The target is bacterial 5-hydroxyisourate hydrolase.

Target sequence: MSLSTHVLDSARGRPAAGVPVRLESRKQDGWVPVAEATTDDDGRVREFVTDGPPEGVHRLVFDTETYFAGTRAFYPEVVVTFQITDAAEHHHVPLLLSPFAYSTYRGS

Starting nanobody, numbered sequentially rather than by an antibody scheme: EVQLLESGGGLVQPGGSLRLSCAASGFKDNRYGSSWVRQAPGKGPEWVSGIGPFRGTPYYADSVKGRFTISRDNSKNTLYLQMNSLRAEDTAVYYCARSRVITIDGSGPFEYRGQGTLVTVSS

Co-folded model of the target and the binder:
């Protein structure tokens, strides 16, 4: 089982390479850092941790300000919180990103 | 072709210090996290320290916290490990490694690894 993401630059119709992303897990009332990465040339982080994160609540934090440096954009970061209820499954949490909009979904 | 070349290893007495370097070349960009991993004789690899791909946040194994400092000079494309208060159990071959992903506990994948440099801590 694993956790991955894919960032597509929706305005350009191309992968968003070089997006800093961090994974955090919720513990009690706070967030504990787990991993950090930068998307590859295909806009992907293929695996954040070996064997994926355990059951529980996690978030991906995308540093979209860094990605859009020098371009007018509305979101300095995008935070996607999600729940893993079956740690044996693969989880894919992609981001469709443009300067003034984003969307996400549970992919495969 | 990508290369990671470690240097700075050697023989040092307990309590001494060494500074390891890792020169990187051939990488497409600087969007990699970097790590030091060591392997003692007859043992499996042990993650020592990592530094994030963008912000440069350092992470350390508990066994080296307070004694080792990881750093990076992007202008020289070089990773460093300052090792102080060395102990016999720090004897190992030290490898630098790179990956797009760095975990805070060293559990993540390593995409590239150098050939290593030997550190021997002995009286």
């Amino acid at each position: 089982m694993s956790l991955s993401t894919h960032v597509l630059d929706s305005a350009r119709g191309r992968p968003a390479a070089g997006v800093p992303v961090r994974l955090e897990s919720r513990k009690q009332d706070g967030w504990v850092p787990v991993a950090e990465a930068t998307t590859d040339d295909d806009g992907r982080v293929r695996e954040f941790v070996t064997d994926g994160p355990p059951e529980g609540v996690h978030r991906l934090v995308f540093d979209t300000e860094t990605y859009f440096a020098g371009t007018r954009a509305f979101y300095p970061e995008v935070v996607v919180t999600f729940q893993i209820t079956d740690a044996a499954e693969h989880h894919h949490v992609p981001l469709l990103l443009s300067p003034f909009a984003y969307s996400t979904y549970r992919g495969s | 072709e990508v290369q990671l070349l470690e240097s700075g290893g050697g023989l040092v007495q307990p309590g001494g210090s060494l500074r390891l370097s890792c020169a990187a070349s051939g990488f497409k960009d600087n969007r990699y996290g970097s790590s030091w991993v060591r392997q003692a004789p007859g043992k499996g690899p042990e993650w020592v320290s990592g530094i994030g791909p963008f912000r440069g946040t350092p992470y350390y194994a508990d066994s080296v916290k307070g004694r080792f400092t990881i750093s990076r000079d992007n202008s020289k494309n070089t990773l460093y490990l300052q090792m102080n208060s060395l102990r016999a159990e720090d004897t190992a071959v030290y490898y630098c490694a790179r990956s797009r992903v760095i975990t805070i506990d060293g559990s993540g994948p390593f995409e590239y690894r150098g050939q290593g440099t030997l550190v021997t801590v002995s009286s």

All structures and binding outcomes described here were computed, and none was measured in an experiment.

## Candidate 1: Gly52

Mutating the binder's glycine 52 to aspartate, in CDR2, was predicted to be strongly deleterious. Glycine had only grazed target Glu36, and the mutant could not be placed reliably on the target. A carboxylate beside that acidic residue probably caused repulsion.

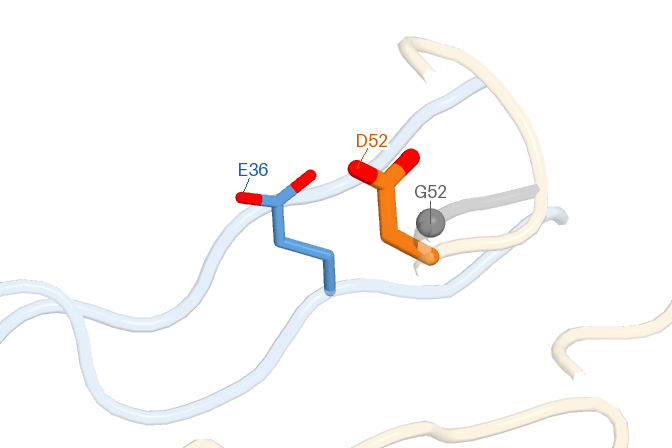
Glycine 52 to aspartate, with the old residue in gray, the new one in orange and target Glu36 in blue. Dashes in these pictures mark polar contacts in a single prediction; the text follows the consensus of the predictions, so the two can differ.

## Candidate 2: Ser107

Changing serine 107 to tyrosine in CDR3 gave a poorer predicted binder. Serine had made a backbone hydrogen bond to target Thr50, whereas tyrosine found no lasting partner. Binder Thr103 also lost its packing against target Val49.

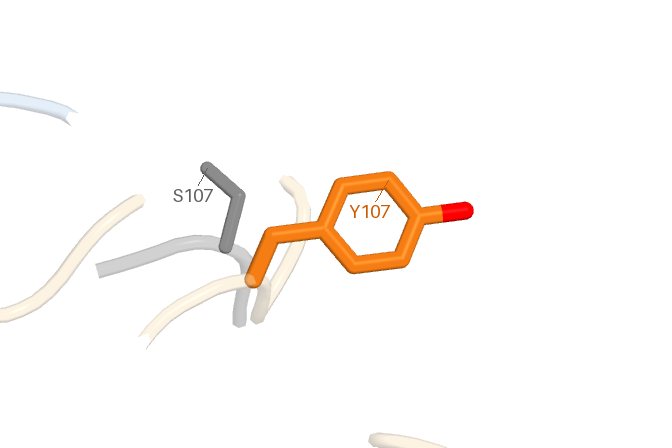
Serine 107 to tyrosine, with no target residue near enough to draw.

## Candidate 3: Lys28

The CDR1 mutation of lysine 28 to tyrosine was predicted to be neutral and was not kept. Lysine had merely brushed target Asp41, and tyrosine made no consistent contact. Binder Asp29 no longer sat near the like-charged Asp41, a relief perhaps offset by binder Thr103 losing target Val49.

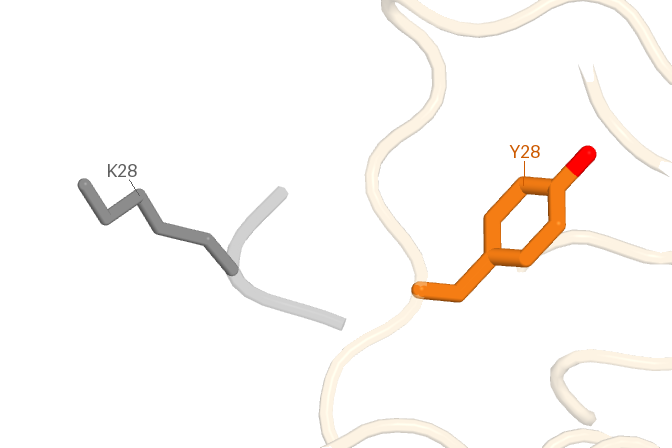
Lysine 28 to tyrosine, with the old binder laid onto the new pose and no target residue within drawing range.

## Candidate 4: Ile102

With isoleucine 102 mutated to histidine in CDR3, the modelled interface deteriorated sharply. Isoleucine had shared a backbone-to-backbone hydrogen bond with target Glu36, but histidine yielded no trustworthy binding pose. A side chain can evidently matter even where the backbone makes the contact.

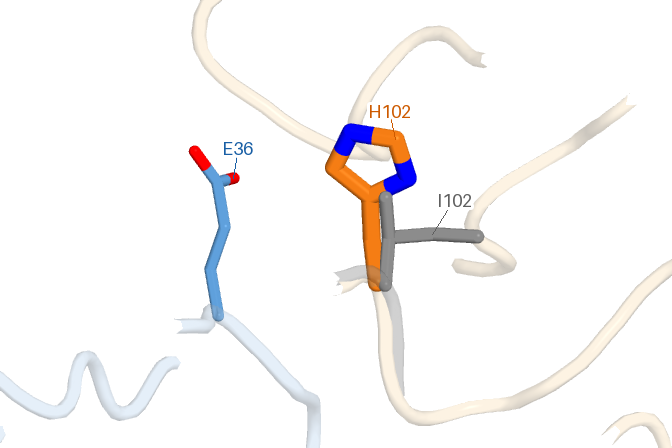
Isoleucine 102 to histidine, beside target Glu36.

## Candidate 5: Ile102

Mutating isoleucine 102 to lysine had a large negative predicted effect. The backbone pairing with target Glu36 again gave way to an uncertain pose, suggesting that polar or charged side chains supported this stretch of loop poorly.

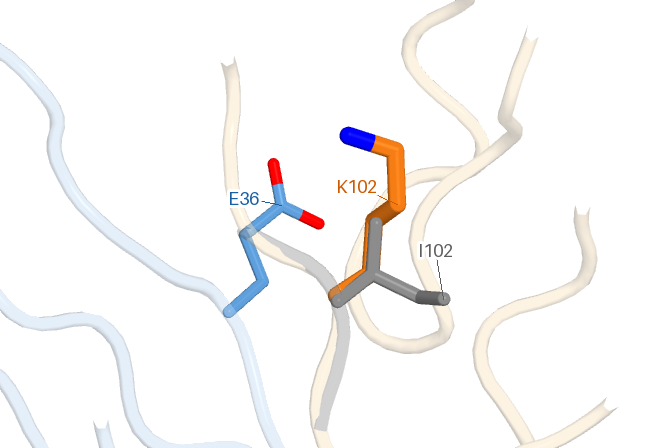
Isoleucine 102 to lysine, beside target Glu36.

## Candidate 6: Thr103

Predicted affinity rose greatly on changing threonine 103 to isoleucine in CDR3, and this became the best design so far. Both residues packed against target Val49, but isoleucine has no hydroxyl and probably suited that nonpolar neighbour better.

The contacts also shifted elsewhere. Binder Pro53 gained packing against target Thr38, and binder Phe54 against target Val21 and Arg22, while binder Asp29 escaped the like charge of target Asp41. Binder Arg31 and Ser107 lost their contacts with target Gly18 and Thr50, respectively.

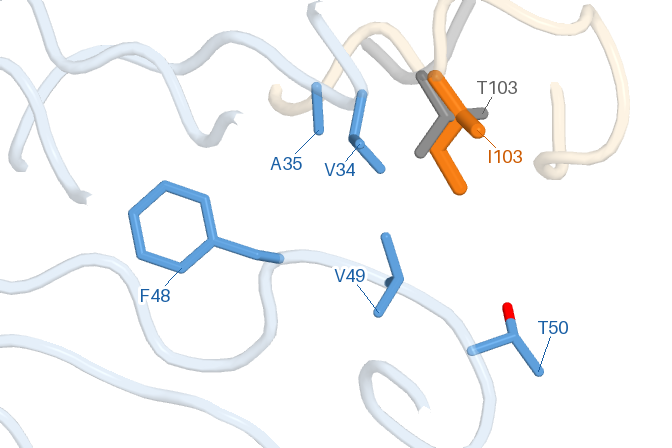
Threonine 103 to isoleucine, among target Val34, Ala35, Phe48, Val49 and Thr50.

## Candidate 7: Arg55

With Ile103 carried forward, mutating arginine 55 to alanine in CDR2 produced a much poorer predicted binder. In the best design so far, arginine formed salt bridges with target Asp63 and Glu77. Alanine, short and uncharged, could replace neither, and binder Pro53 also lost touch with target Thr38.

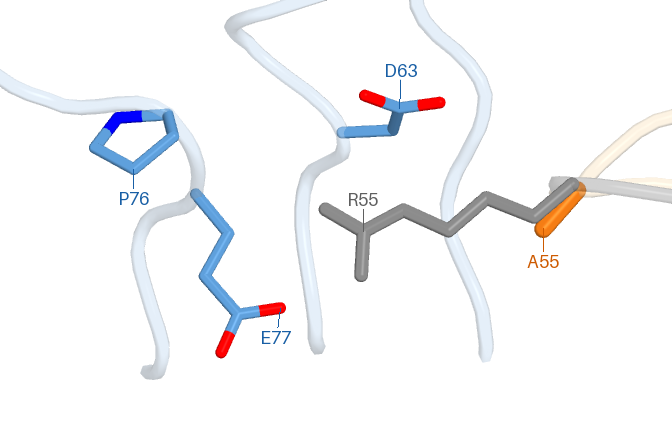
Arginine 55 to alanine, with target Asp63, Pro76 and Glu77.

## Candidate 8: Val101

Changing valine 101 to arginine in CDR3 left predicted affinity about the same, so valine stayed. Valine had rested against target Ala37 and Phe48. Arginine kept the Ala37 contact, formed a salt bridge with target Glu47 and hydrogen-bonded to the Phe48 backbone. Those gains may have been cancelled by lost packing, both on Phe48 and between binder Pro53 and target Thr38.

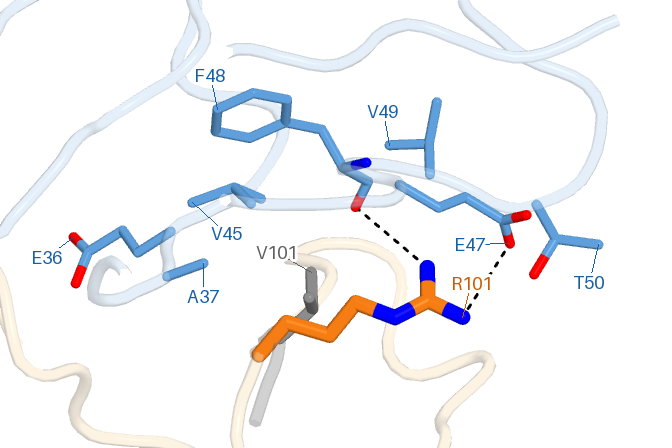
Valine 101 to arginine, with target residues including Ala37, Glu47 and Phe48.

## Candidate 9: Phe54

Predicted affinity fell steeply when phenylalanine 54 was mutated to histidine in CDR2. Phenylalanine had covered target Pro20, Val21, Arg22, Glu36, Val61 and Asp63. Histidine kept only Pro20 of these and hydrogen-bonded to target Thr66. Binder Arg55 lost its salt bridge with target Glu77, and binder Pro53 its packing on target Thr38. The smaller, more polar ring probably could not fill this broad patch.

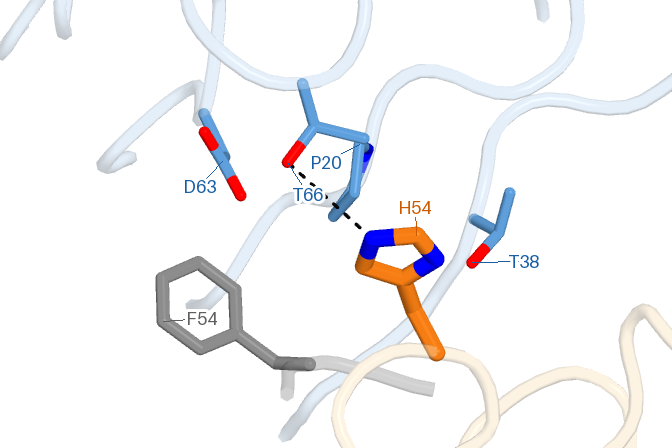
Phenylalanine 54 to histidine, with the old binder laid onto the new pose, near target Pro20, Thr38, Asp63 and Thr66.

## Candidate 10: Arg31

The predicted effect of changing arginine 31 to threonine in CDR1 was negative. Threonine still packed against target Thr38 and added a backbone hydrogen bond to it, but arginine's salt bridge with target Asp41 was gone. So was the bridge from binder Arg55 to target Asp63, and the new bond apparently could not compensate.

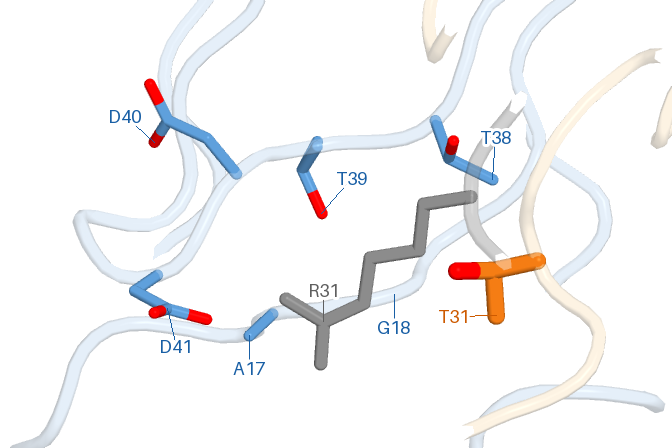
Arginine 31 to threonine, with target residues including Thr38, Asp40 and Asp41.

## Candidate 11: Tyr59

Mutating tyrosine 59 to leucine in CDR2 was predicted to be deleterious. Tyrosine had lain against target Pro33 and Glu36 and hydrogen-bonded to the latter. Leucine held neither, presumably for lack of reach and a hydroxyl. Elsewhere, binder Arg31 regained target Gly18, while binder Pro53 lost target Thr38.

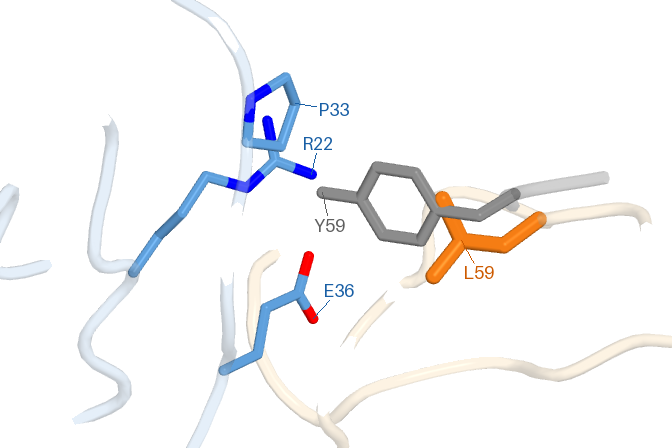
Tyrosine 59 to leucine, with target Arg22, Pro33 and Glu36.

## Candidate 12: Ile102

The modelled interface improved on changing isoleucine 102 to methionine, which joined Ile103 in the best design so far. The backbone hydrogen bond with target Glu36 was unchanged, so the contacts did not explain the gain. Taken with histidine and lysine, the result suggested a preference for nonpolar side chains, with flexible methionine perhaps fitting more easily.

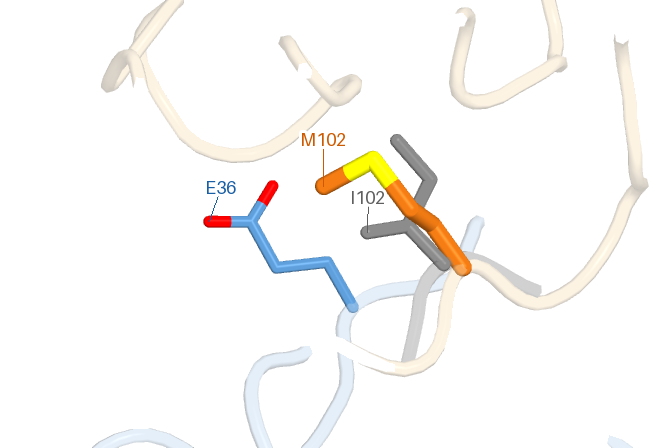
Isoleucine 102 to methionine, beside target Glu36.

## Candidate 13: Arg55

Mutating arginine 55 to lysine was predicted to be neutral, and arginine was retained. Where arginine had bridged to both target Asp63 and Glu77, lysine kept the Glu77 salt bridge and packed against Asp63. Set beside alanine, this implied that a long, positive side chain mattered more than its exact identity.

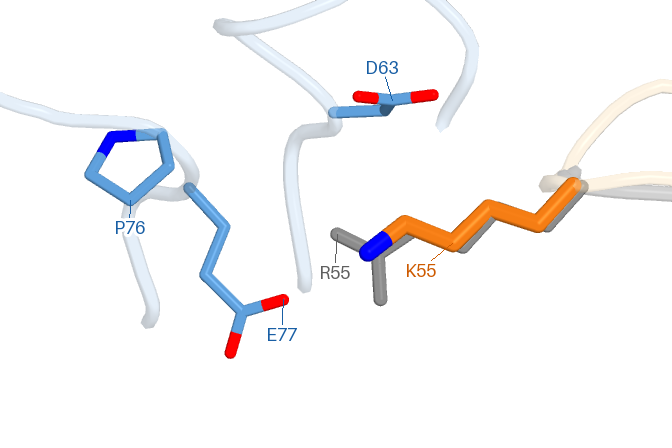
Arginine 55 to lysine, with target Asp63, Pro76 and Glu77.

## Candidate 14: Arg100

Changing arginine 100 to phenylalanine in CDR3 gave a far poorer predicted binder. Arginine had only skimmed target Glu36, Ala37 and Thr38, whereas phenylalanine packed against target Asp40. Binder Phe54 traded target Val21 and Arg22 for Thr38, and binder Pro53 lost target Ala37. Although binder Arg55 gained a salt bridge with target Glu65, the new ring may have pushed CDR2 into a less favorable position.

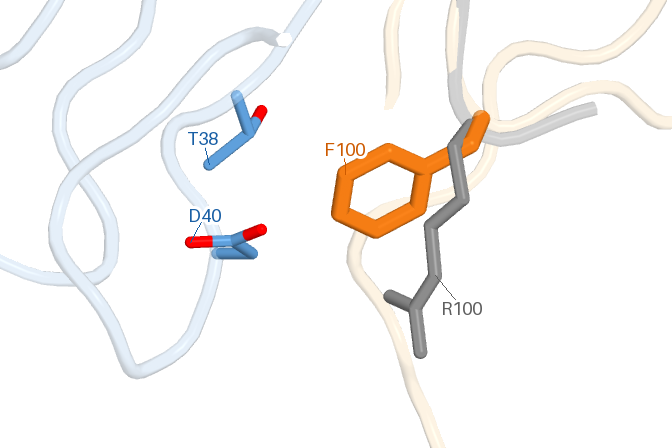
Arginine 100 to phenylalanine, with target Thr38 and Asp40.

## Candidate 15: Pro53

The CDR2 mutation of proline 53 to asparagine was predicted to be beneficial and was carried forward. Proline had simply leaned on target Ala37. Asparagine packed against target Pro20, hydrogen-bonded to Thr38 and made a backbone hydrogen bond to Glu36. Proline lacks both a backbone NH and a polar side chain, so the added bonding plausibly outweighed binder Tyr59's lost packing on Glu36.

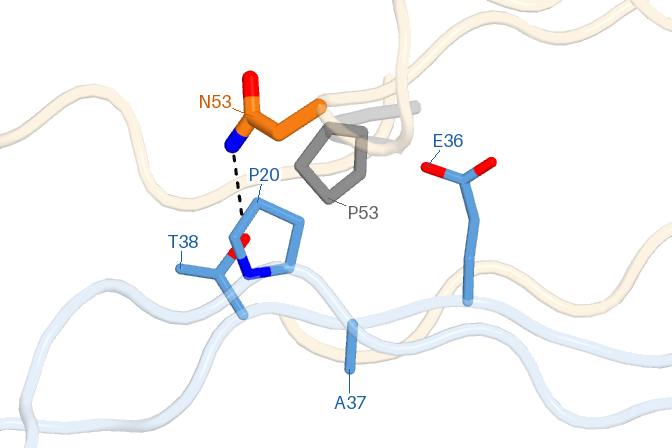
Proline 53 to asparagine, with target Pro20, Glu36, Ala37 and Thr38.

## Candidate 16: Gly52

Predicted affinity was essentially unchanged by mutating glycine 52 to serine, so glycine remained. Serine turned a glancing contact with target Glu36 into a hydrogen bond. Binder Tyr59 and Ile104 gained packing on Glu36, and binder Thr57 bonded to target Arg22. However, binder Asn53 and Phe54 lost their backbone hydrogen bonds to Glu36, and binder Met102 its packing there, in what seemed an even exchange.

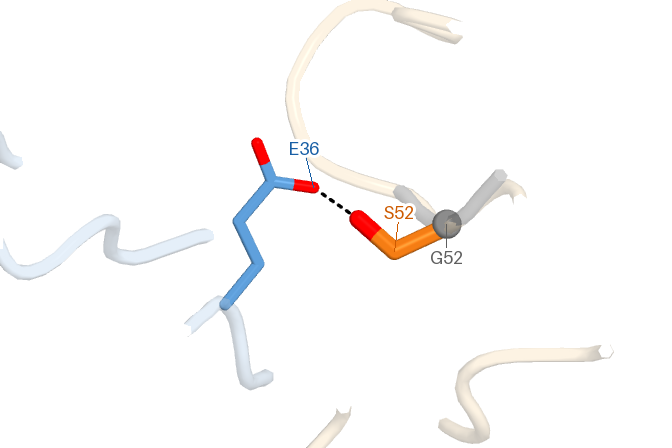
Glycine 52 to serine, beside target Glu36.

## What the predictions favored

The best design overall combined threonine 103 to isoleucine, isoleucine 102 to methionine and proline 53 to asparagine. It was a far better predicted binder than the start, with a confidently modelled interface.

Final sequence: EVQLLESGGGLVQPGGSLRLSCAASGFKDNRYGSSWVRQAPGKGPEWVSGIGNFRGTPYYADSVKGRFTISRDNSKNTLYLQMNSLRAEDTAVYYCARSRVMIIDGSGPFEYRGQGTLVTVSS

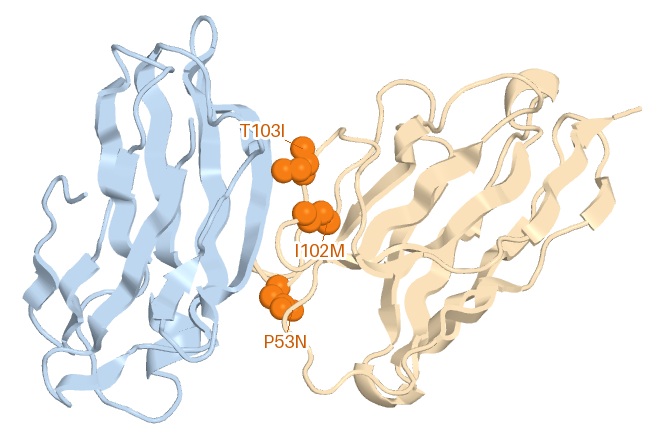
The whole final complex, with the target in pale blue, the binder in pale orange and the side chains that differ from the start as orange spheres.

In CDR3, the predictions favored backbone pairing of binder residues 102 and 104 with the target strand at Glu36 and Val34, supported by methionine at 102 and a nonpolar isoleucine at 103 against target Val49. In CDR2, they favored hydrogen-bonding asparagine at 53, phenylalanine at 54 over the patch around target Pro20, and tyrosine at 59 reaching target Glu36. Positive side chains suited the acidic surroundings: arginine at binder position 31 for target Asp41, and arginine or lysine at 55 for target Glu77.

Binder positions 28 and 101 tolerated the mutations tried, and 52 accepted serine. The predictions argued against aspartate at 52, histidine or lysine at 102, phenylalanine at 100 and tyrosine at 107, and against giving up the charges at 31 and 55 or the large aromatic rings at 54 and 59.